The binder covered a surface of a BON domain-containing protein from Neisseriales made up of one face of a helix, a neighbouring strand and nearby loops. All structures and binding effects described here were predicted by computation, not measured.

Target sequence: MNRVVNRATLLISLVAPLWLAACSSASAPQAAAAPKTAVAVDPDVALAATVKAALDADPALAPLNLKVSSKKGDIKIEGTMSDDQQMLKAGLIAQDVPGVKNVTNDMQFK

Starting minibinder, 65 residues: SRLLYDMYNYVREGKGMSAEERERLLEELRRRFPGISPEYFERFREMFLSPPTSRDFYRWAKEAA

Folding the sequences together gives this model.
Amino acid sequence: MNRVVNRATLLISLVAPLWLAACSSASAPQAAAAPKTAVAVDPDVALAATVKAALDADPALAPLNLKVSSKKGDIKIEGTMSDDQQMLKAGLIAQDVPGVKNVTNDMQFK
Amino acid sequence: SRLLYDMYNYVREGKGMSAEERERLLEELRRRFPGISPEYFERFREMFLSPPTSRDFYRWAKEAA
Repeated sequence: MNRVVNRATLLISLVAPLWLAACSSASAPQAAAAPKTAVAVDPDVALAATVKAALDADPALAPLNLKVSSKKGDIKIEGTMSDDQQMLKAGLIAQDVPGVKNVTNDMQFK
Repeated sequence: SRLLYDMYNYVREGKGMSAEERERLLEELRRRFPGISPEYFERFREMFLSPPTSRDFYRWAKEAA
């Protein structure tokens, strides 16, 4: 079942006359939050952010506010947990992120 | 339960150990968790004695659940 995400394209493209031209500008809600260009983003920083976003997208893990760091593709996850299934889920999610070589899970029981 | 957490930590500690030392860790695990299903323990043992990576642990744990 494809949502109407595709339908949204129809609606959006039709609004071109108004602010779309000007507001294509508005289109930058994503990283507009301030991409200092680029200062050559350290690939470890980018990978850690990607893993962090994936963990935060999981409703069971998001409340844990896990910390993620990366060194040459070796991911480390830190935080507290109340159930070792949370550790398992975090490791599974992190290792599936492209570019992750290894996952070291340093989550601790509270 | 702490079983998966302790199993994961044994996988980390067992890196670089001899097979003898890993057997000792398995015996310790069994003593600490005497209610563990024999089938579940044997599956862990098979993976643990072919010294695993963390990636192997997560995949194993998903399948064993």

At the binder's N-terminus and first helix, Arg2, Leu3, Leu4, Tyr5, Tyr8 and Arg12 met the target around Asp84, Met87 and the stretch from Asn105 to Phe109. In its fourth helix, Ser54, Arg55, Tyr58, Ala61 and Lys62 faced the target's helix and the backbone around Val103. Each step altered the template, the best design so far, and substitutions were kept only when they improved on it.

## Step 1: L3G, Y58F

Following L3G and Y58F, predicted binding was worse than the template's. Binder Leu3 had hydrogen-bonded through its backbone to target Asp84, and Tyr58 had lain against target Gly91, Leu92, Gln95 and Val103. The variant could not be placed reliably. Glycine may have loosened the first helix, or the tyrosine hydroxyl may have mattered.

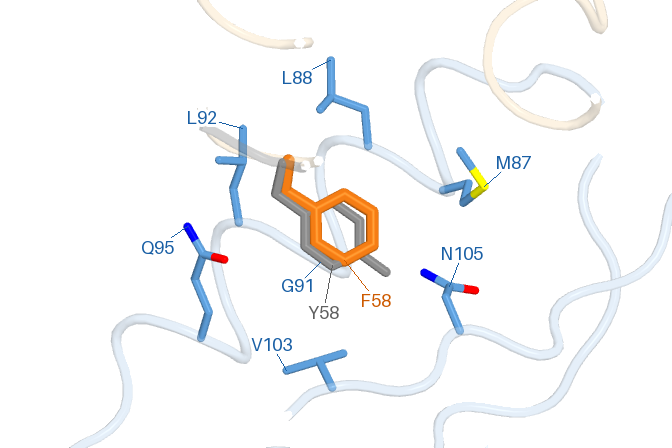
Y58F near target Gly91, Leu92, Gln95 and Val103, with the old side chain gray, the new one orange and target residues blue. Dashes in these pictures mark polar contacts in a single prediction; the text goes by what most predictions agree on, which may be fewer bonds.

## Step 2: E46R, S54N

When E46R and S54N were introduced, the modelled complex was tighter, and both were kept. Binder Asn54 retained serine's hydrogen bond to the target's Val103 backbone, packed against that residue and hydrogen-bonded to target Asn102. Binder Tyr58 also gained a bond to the Val103 backbone. Position 46 made no lasting contact, so the longer amide at 54 seemed the likelier cause.

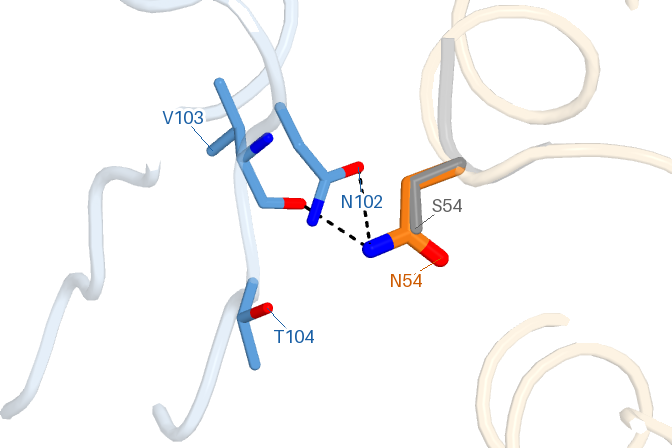
S54N beside target Asn102, Val103 and Thr104.

## Step 3: R2K, L4I, A61L

Under R2K, L4I and A61L, predicted affinity fell sharply, leaving no dependable pose. Binder Arg2 had rested on target Phe109, Leu4 on target Asp84 and Ala61 on target Leu88. Branching near the backbone at 4, or bulk at 61, may have spoiled the fit.

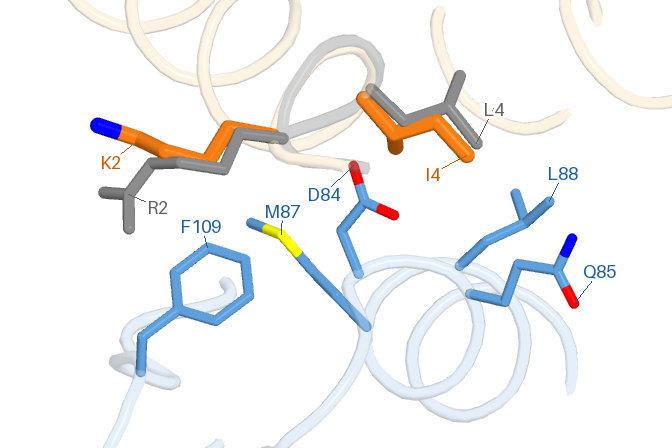
L4I and R2K near target Asp84, Met87 and Phe109.

## Step 4: R55E, A61T

With R55E and A61T in place, the template remained by far the better predicted binder. Its Arg55 had hydrogen-bonded to the backbone of target Gln95 and Val100, and glutamate cannot donate such bonds. Threonine might also have crowded target Leu88, although the variant's position was uncertain.

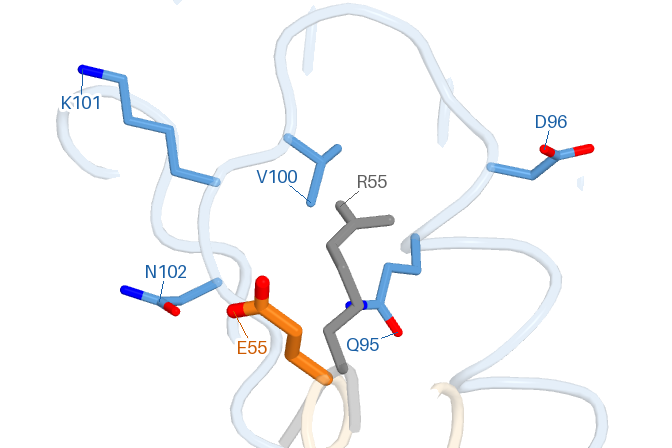
R55E near target Gln95, Asp96 and Val100.

## Step 5: R2K, R55E, Y58L

R2K, R55E and Y58L marked a large regression in computed binding. No convincing complex emerged. The replaced residues had engaged target Phe109, the backbone at Gln95 and Val100, and the helix face around Gly91, so several losses could have added up.

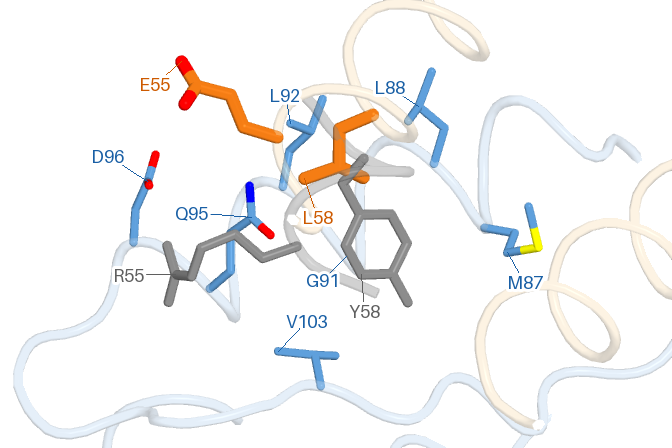
Y58L and R55E, laid onto the earlier pose, near target Gly91, Gln95 and Val103.

## Step 6: S1Y, R2V, L4R

Following S1Y, R2V and L4R, the target was expected to be bound far less well. Binder Ser1 had only grazed it, whereas Arg2 and Leu4 had packed against target Phe109 and Asp84. The new geometry was unresolved, but offering that aspartate an arginine did not rescue the combination.

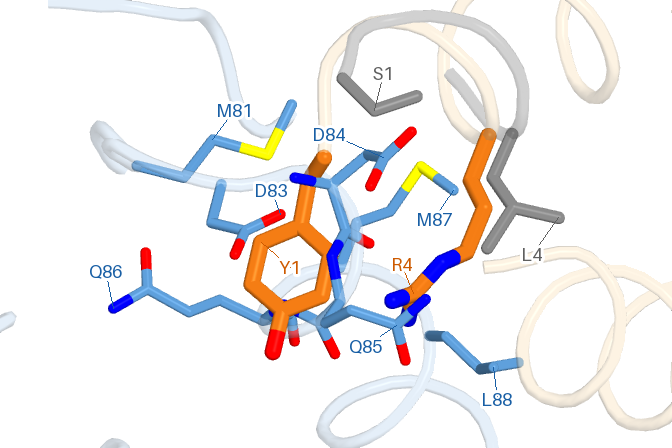
L4R and S1Y, laid onto the earlier pose, near target Asp83, Asp84 and Met87.

## Step 7: E23L, S50G, A65Q

When E23L, S50G and A65Q went in, the predicted complex tightened, and this became the template. Unlike alanine, binder Gln65 reached the target helix, hydrogen-bonding to Gln85 and lying against Leu88. Binder Phe57 also settled against target Met87. Positions 23 and 50 had no stable contacts, which pointed to the glutamine without isolating it.

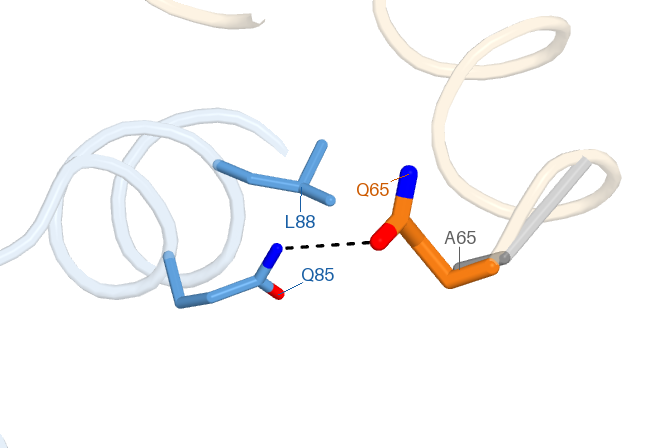
A65Q beside target Gln85 and Leu88.

## Step 8: G14A, K62R, E63D

Under G14A, K62R and E63D, computed affinity held about steady, so the template stood. Binder Arg62 leaned on target Leu92 as lysine had, plausibly because both have long aliphatic stems. Positions 14 and 63 stayed out of the interface.

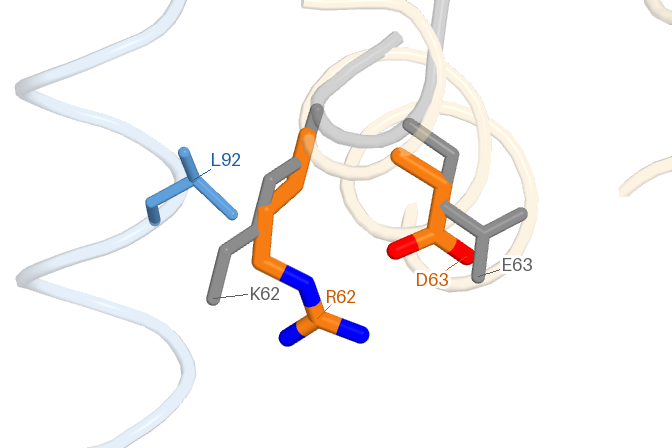
K62R and E63D with target Leu92.

## Step 9: N9Q, K15Q, N54P

Once N9Q, K15Q and N54P were made, the template was still the better predicted binder. Proline, which has no hydrogen-bond donor, lost Asn54's bonds to target Asn102 and Val103, and binder Tyr58 lost its own bond to Val103. Those losses probably explained the decline, since binder Gln9 merely brushed target Asn105 and position 15 made no lasting contact.

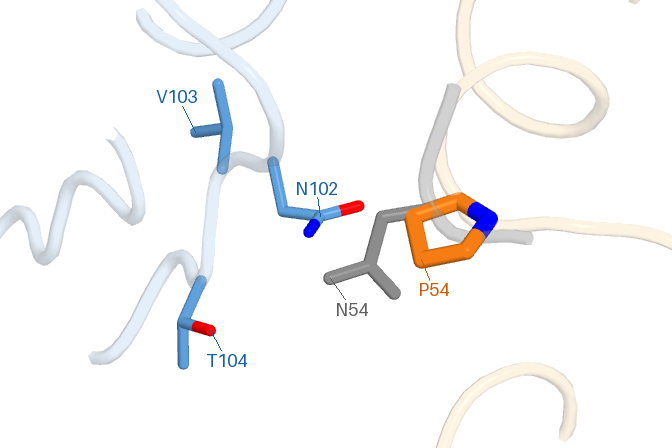
N54P beside target Asn102, Val103 and Thr104.

## Step 10: R55L, Q65E

R55L and Q65E were a major setback for modelled binding. Leucine could not replace binder Arg55's hydrogen bonds to the target backbone, and glutamate put a charge where Gln65 had met target Gln85 and Leu88. Either could have hurt, and no trustworthy pose distinguished them.

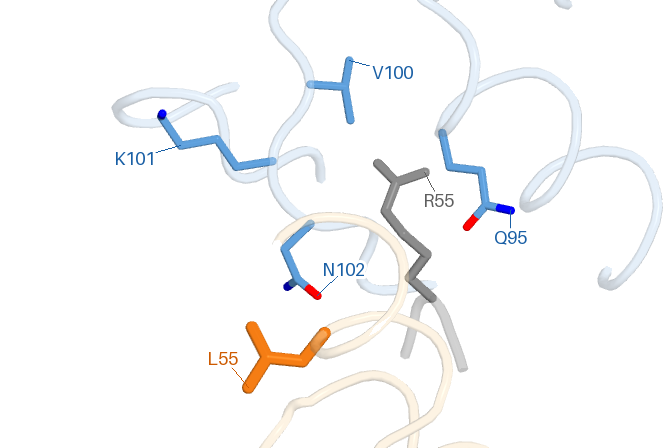
R55L, laid onto the earlier pose, near target Gln95 and Val100.

## Step 11: L4N, A61Y

Following L4N and A61Y, predicted binding was much poorer, with no settled arrangement. Asparagine offered less nonpolar surface where binder Leu4 had packed against target Asp84, and tyrosine may have been too large for alanine's place against target Leu88.

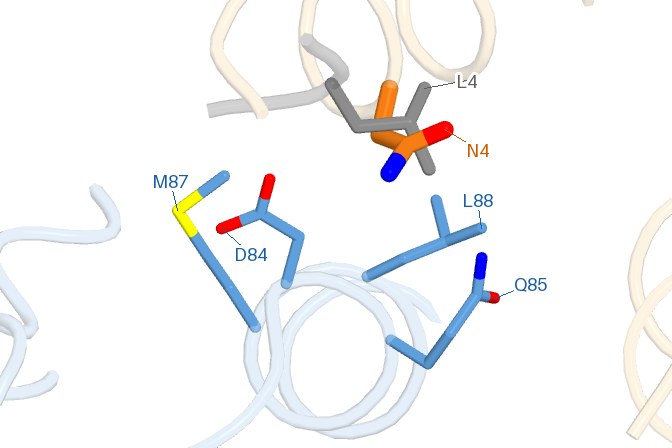
L4N near target Asp84, Met87 and Leu88.

## Step 12: Y8L, R12L, N54M

When Y8L, R12L and N54M were introduced, the computed complex was far weaker and poorly defined. Binder Tyr8 and Arg12 had hydrogen-bonded to the backbone of target Asn105, and Asn54 to that of Val103. Arg12 had also formed a salt bridge with target Asp106. Nonpolar replacements presumably left this strand without its polar partners.

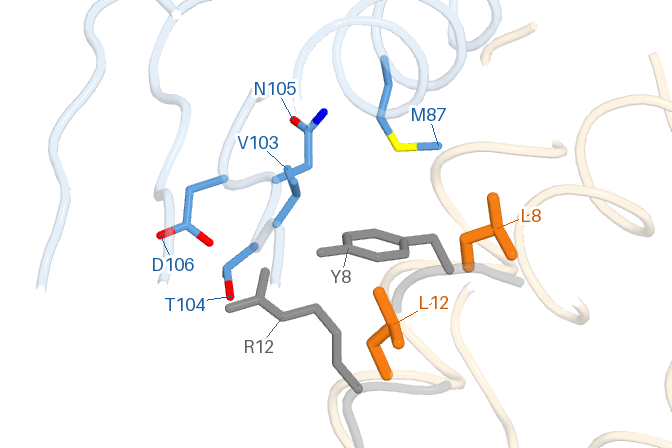
R12L and Y8L, laid onto the earlier pose, near target Met87, Asn105 and Asp106.

## Step 13: S1T, N54V, Y58I

Under S1T, N54V and Y58I, expected affinity dropped steeply, and the binder had no clear placement. Its Ser1 had been peripheral, but Asn54 and Tyr58 had both bonded to the target's Val103 backbone. Valine and isoleucine side chains cannot do that and suit helices less well than leucine or alanine, which may have contributed.

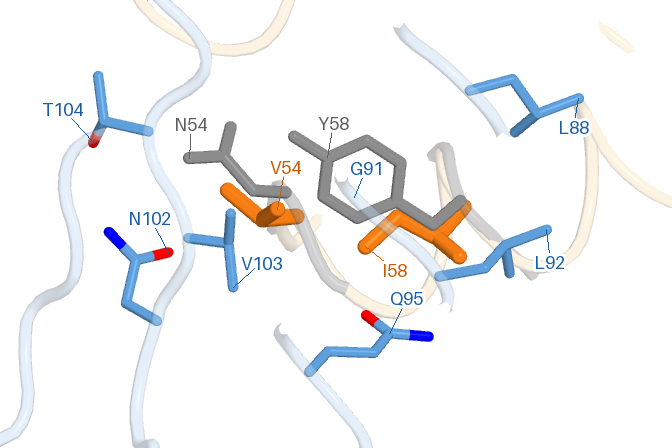
Y58I and N54V, laid onto the earlier pose, near target Leu92, Asn102 and Val103.

## Step 14: R2V, L4Y, Y58A

With R2V, L4Y and Y58A, the variant was predicted to bind far worse than the template. Alanine removed the ring that had covered target Gly91 and its neighbours, while the other substitutions altered the partners of target Phe109 and Asp84. Lost packing was a plausible cause, though no reliable structure showed it.

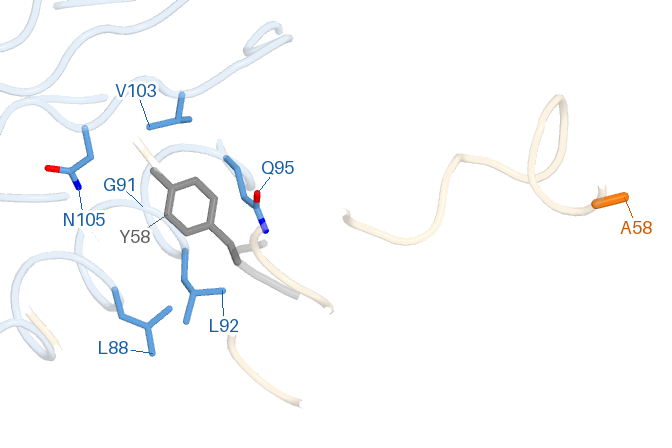
Y58A, laid onto the earlier pose, near target Gly91, Leu92 and Val103.

## Step 15: L3N, R12Y

L3N and R12Y amounted to a large regression in predicted binding. Binder Asn3 kept the backbone bond to target Asp84, but Tyr12 only skimmed target Thr104, giving up the Asn105 hydrogen bond and Asp106 salt bridge. Binder Tyr5 also lost a backbone bond to target Asp84. New packing by binder Leu4, Tyr5 and Asn54 did not compensate, and losing the arginine seemed the main cost.

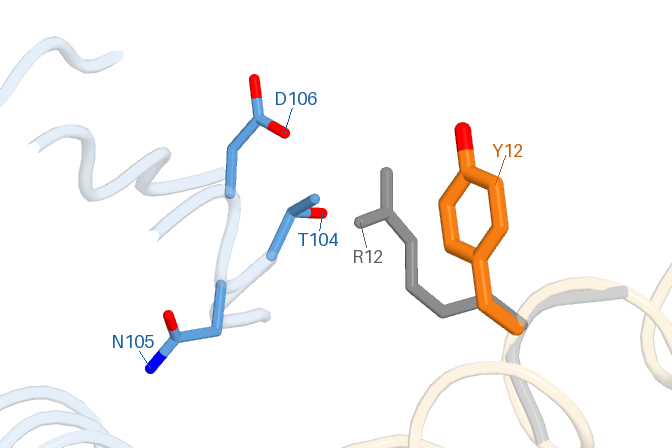
R12Y beside target Thr104, Asn105 and Asp106.

## Step 16: K15E, I36L, Y58M

Following K15E, I36L and Y58M, modelled binding was far worse, and the pose was uncertain. Of the replaced residues, only Tyr58 had consistently touched the target. Flexible methionine probably could not stand in for its flat ring and its bond to target Val103, although the charge reversal at 15 could have contributed.

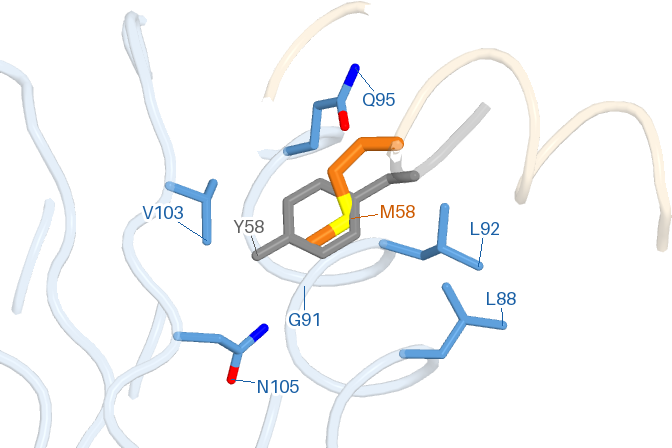
Y58M near target Gly91, Leu92, Gln95 and Val103.

## Step 17: R24A, F33H, P51G

When R24A, F33H and P51G were introduced, the predicted complex was tighter, and all were kept. None of these positions held a steady contact before or after, and binder Phe57 lost its packing against target Met87. The contacts did not explain the gain.

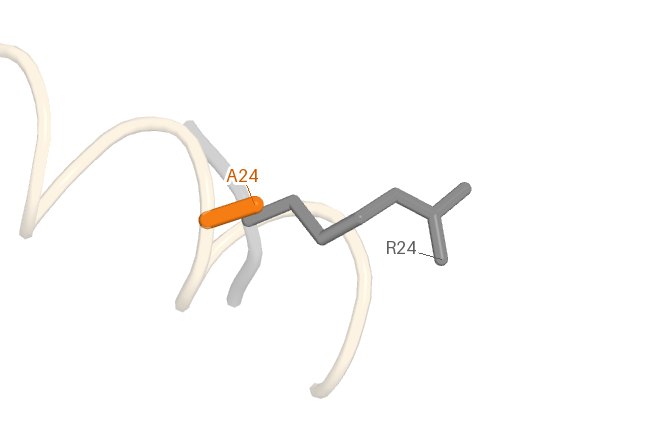
R24A, with no target residue close enough to be drawn.

## What the predictions favored

The design from step 17 was the best overall, with far better predicted binding than the start and a confidently modelled interface. It carried E23L, R24A, F33H, E46R, S50G, P51G, S54N and A65Q.

Final sequence: SRLLYDMYNYVREGKGMSAEERLALLEELRRRHPGISPEYFERFRRMFLGGPTNRDFYRWAKEAQ

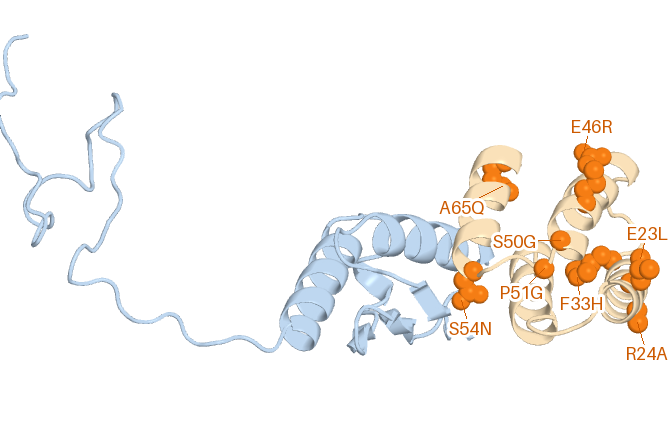
The final complex, with the target pale blue, the binder pale orange and side chains that differ from the start as orange spheres.

The predictions favored a binder that offered hydrogen bonds to the target's exposed backbone: tyrosines at 8 and 58, an amide at 54, and arginines at 12 and 55, with Arg12 also pairing with target Asp106. Against the target helix, they favored the ring of Tyr58, a small residue at 61, lysine or arginine at 62 and glutamine at 65. Binder Arg2, Leu3, Leu4 and Tyr5 held the patch around target Asp84 and Phe109.

They disfavored combinations that stripped hydrogen-bonding groups from binder positions 8, 12, 54 or 55, replaced Leu4 or Tyr58, or enlarged Ala61. Because every step combined substitutions, each single-position preference remained an inference.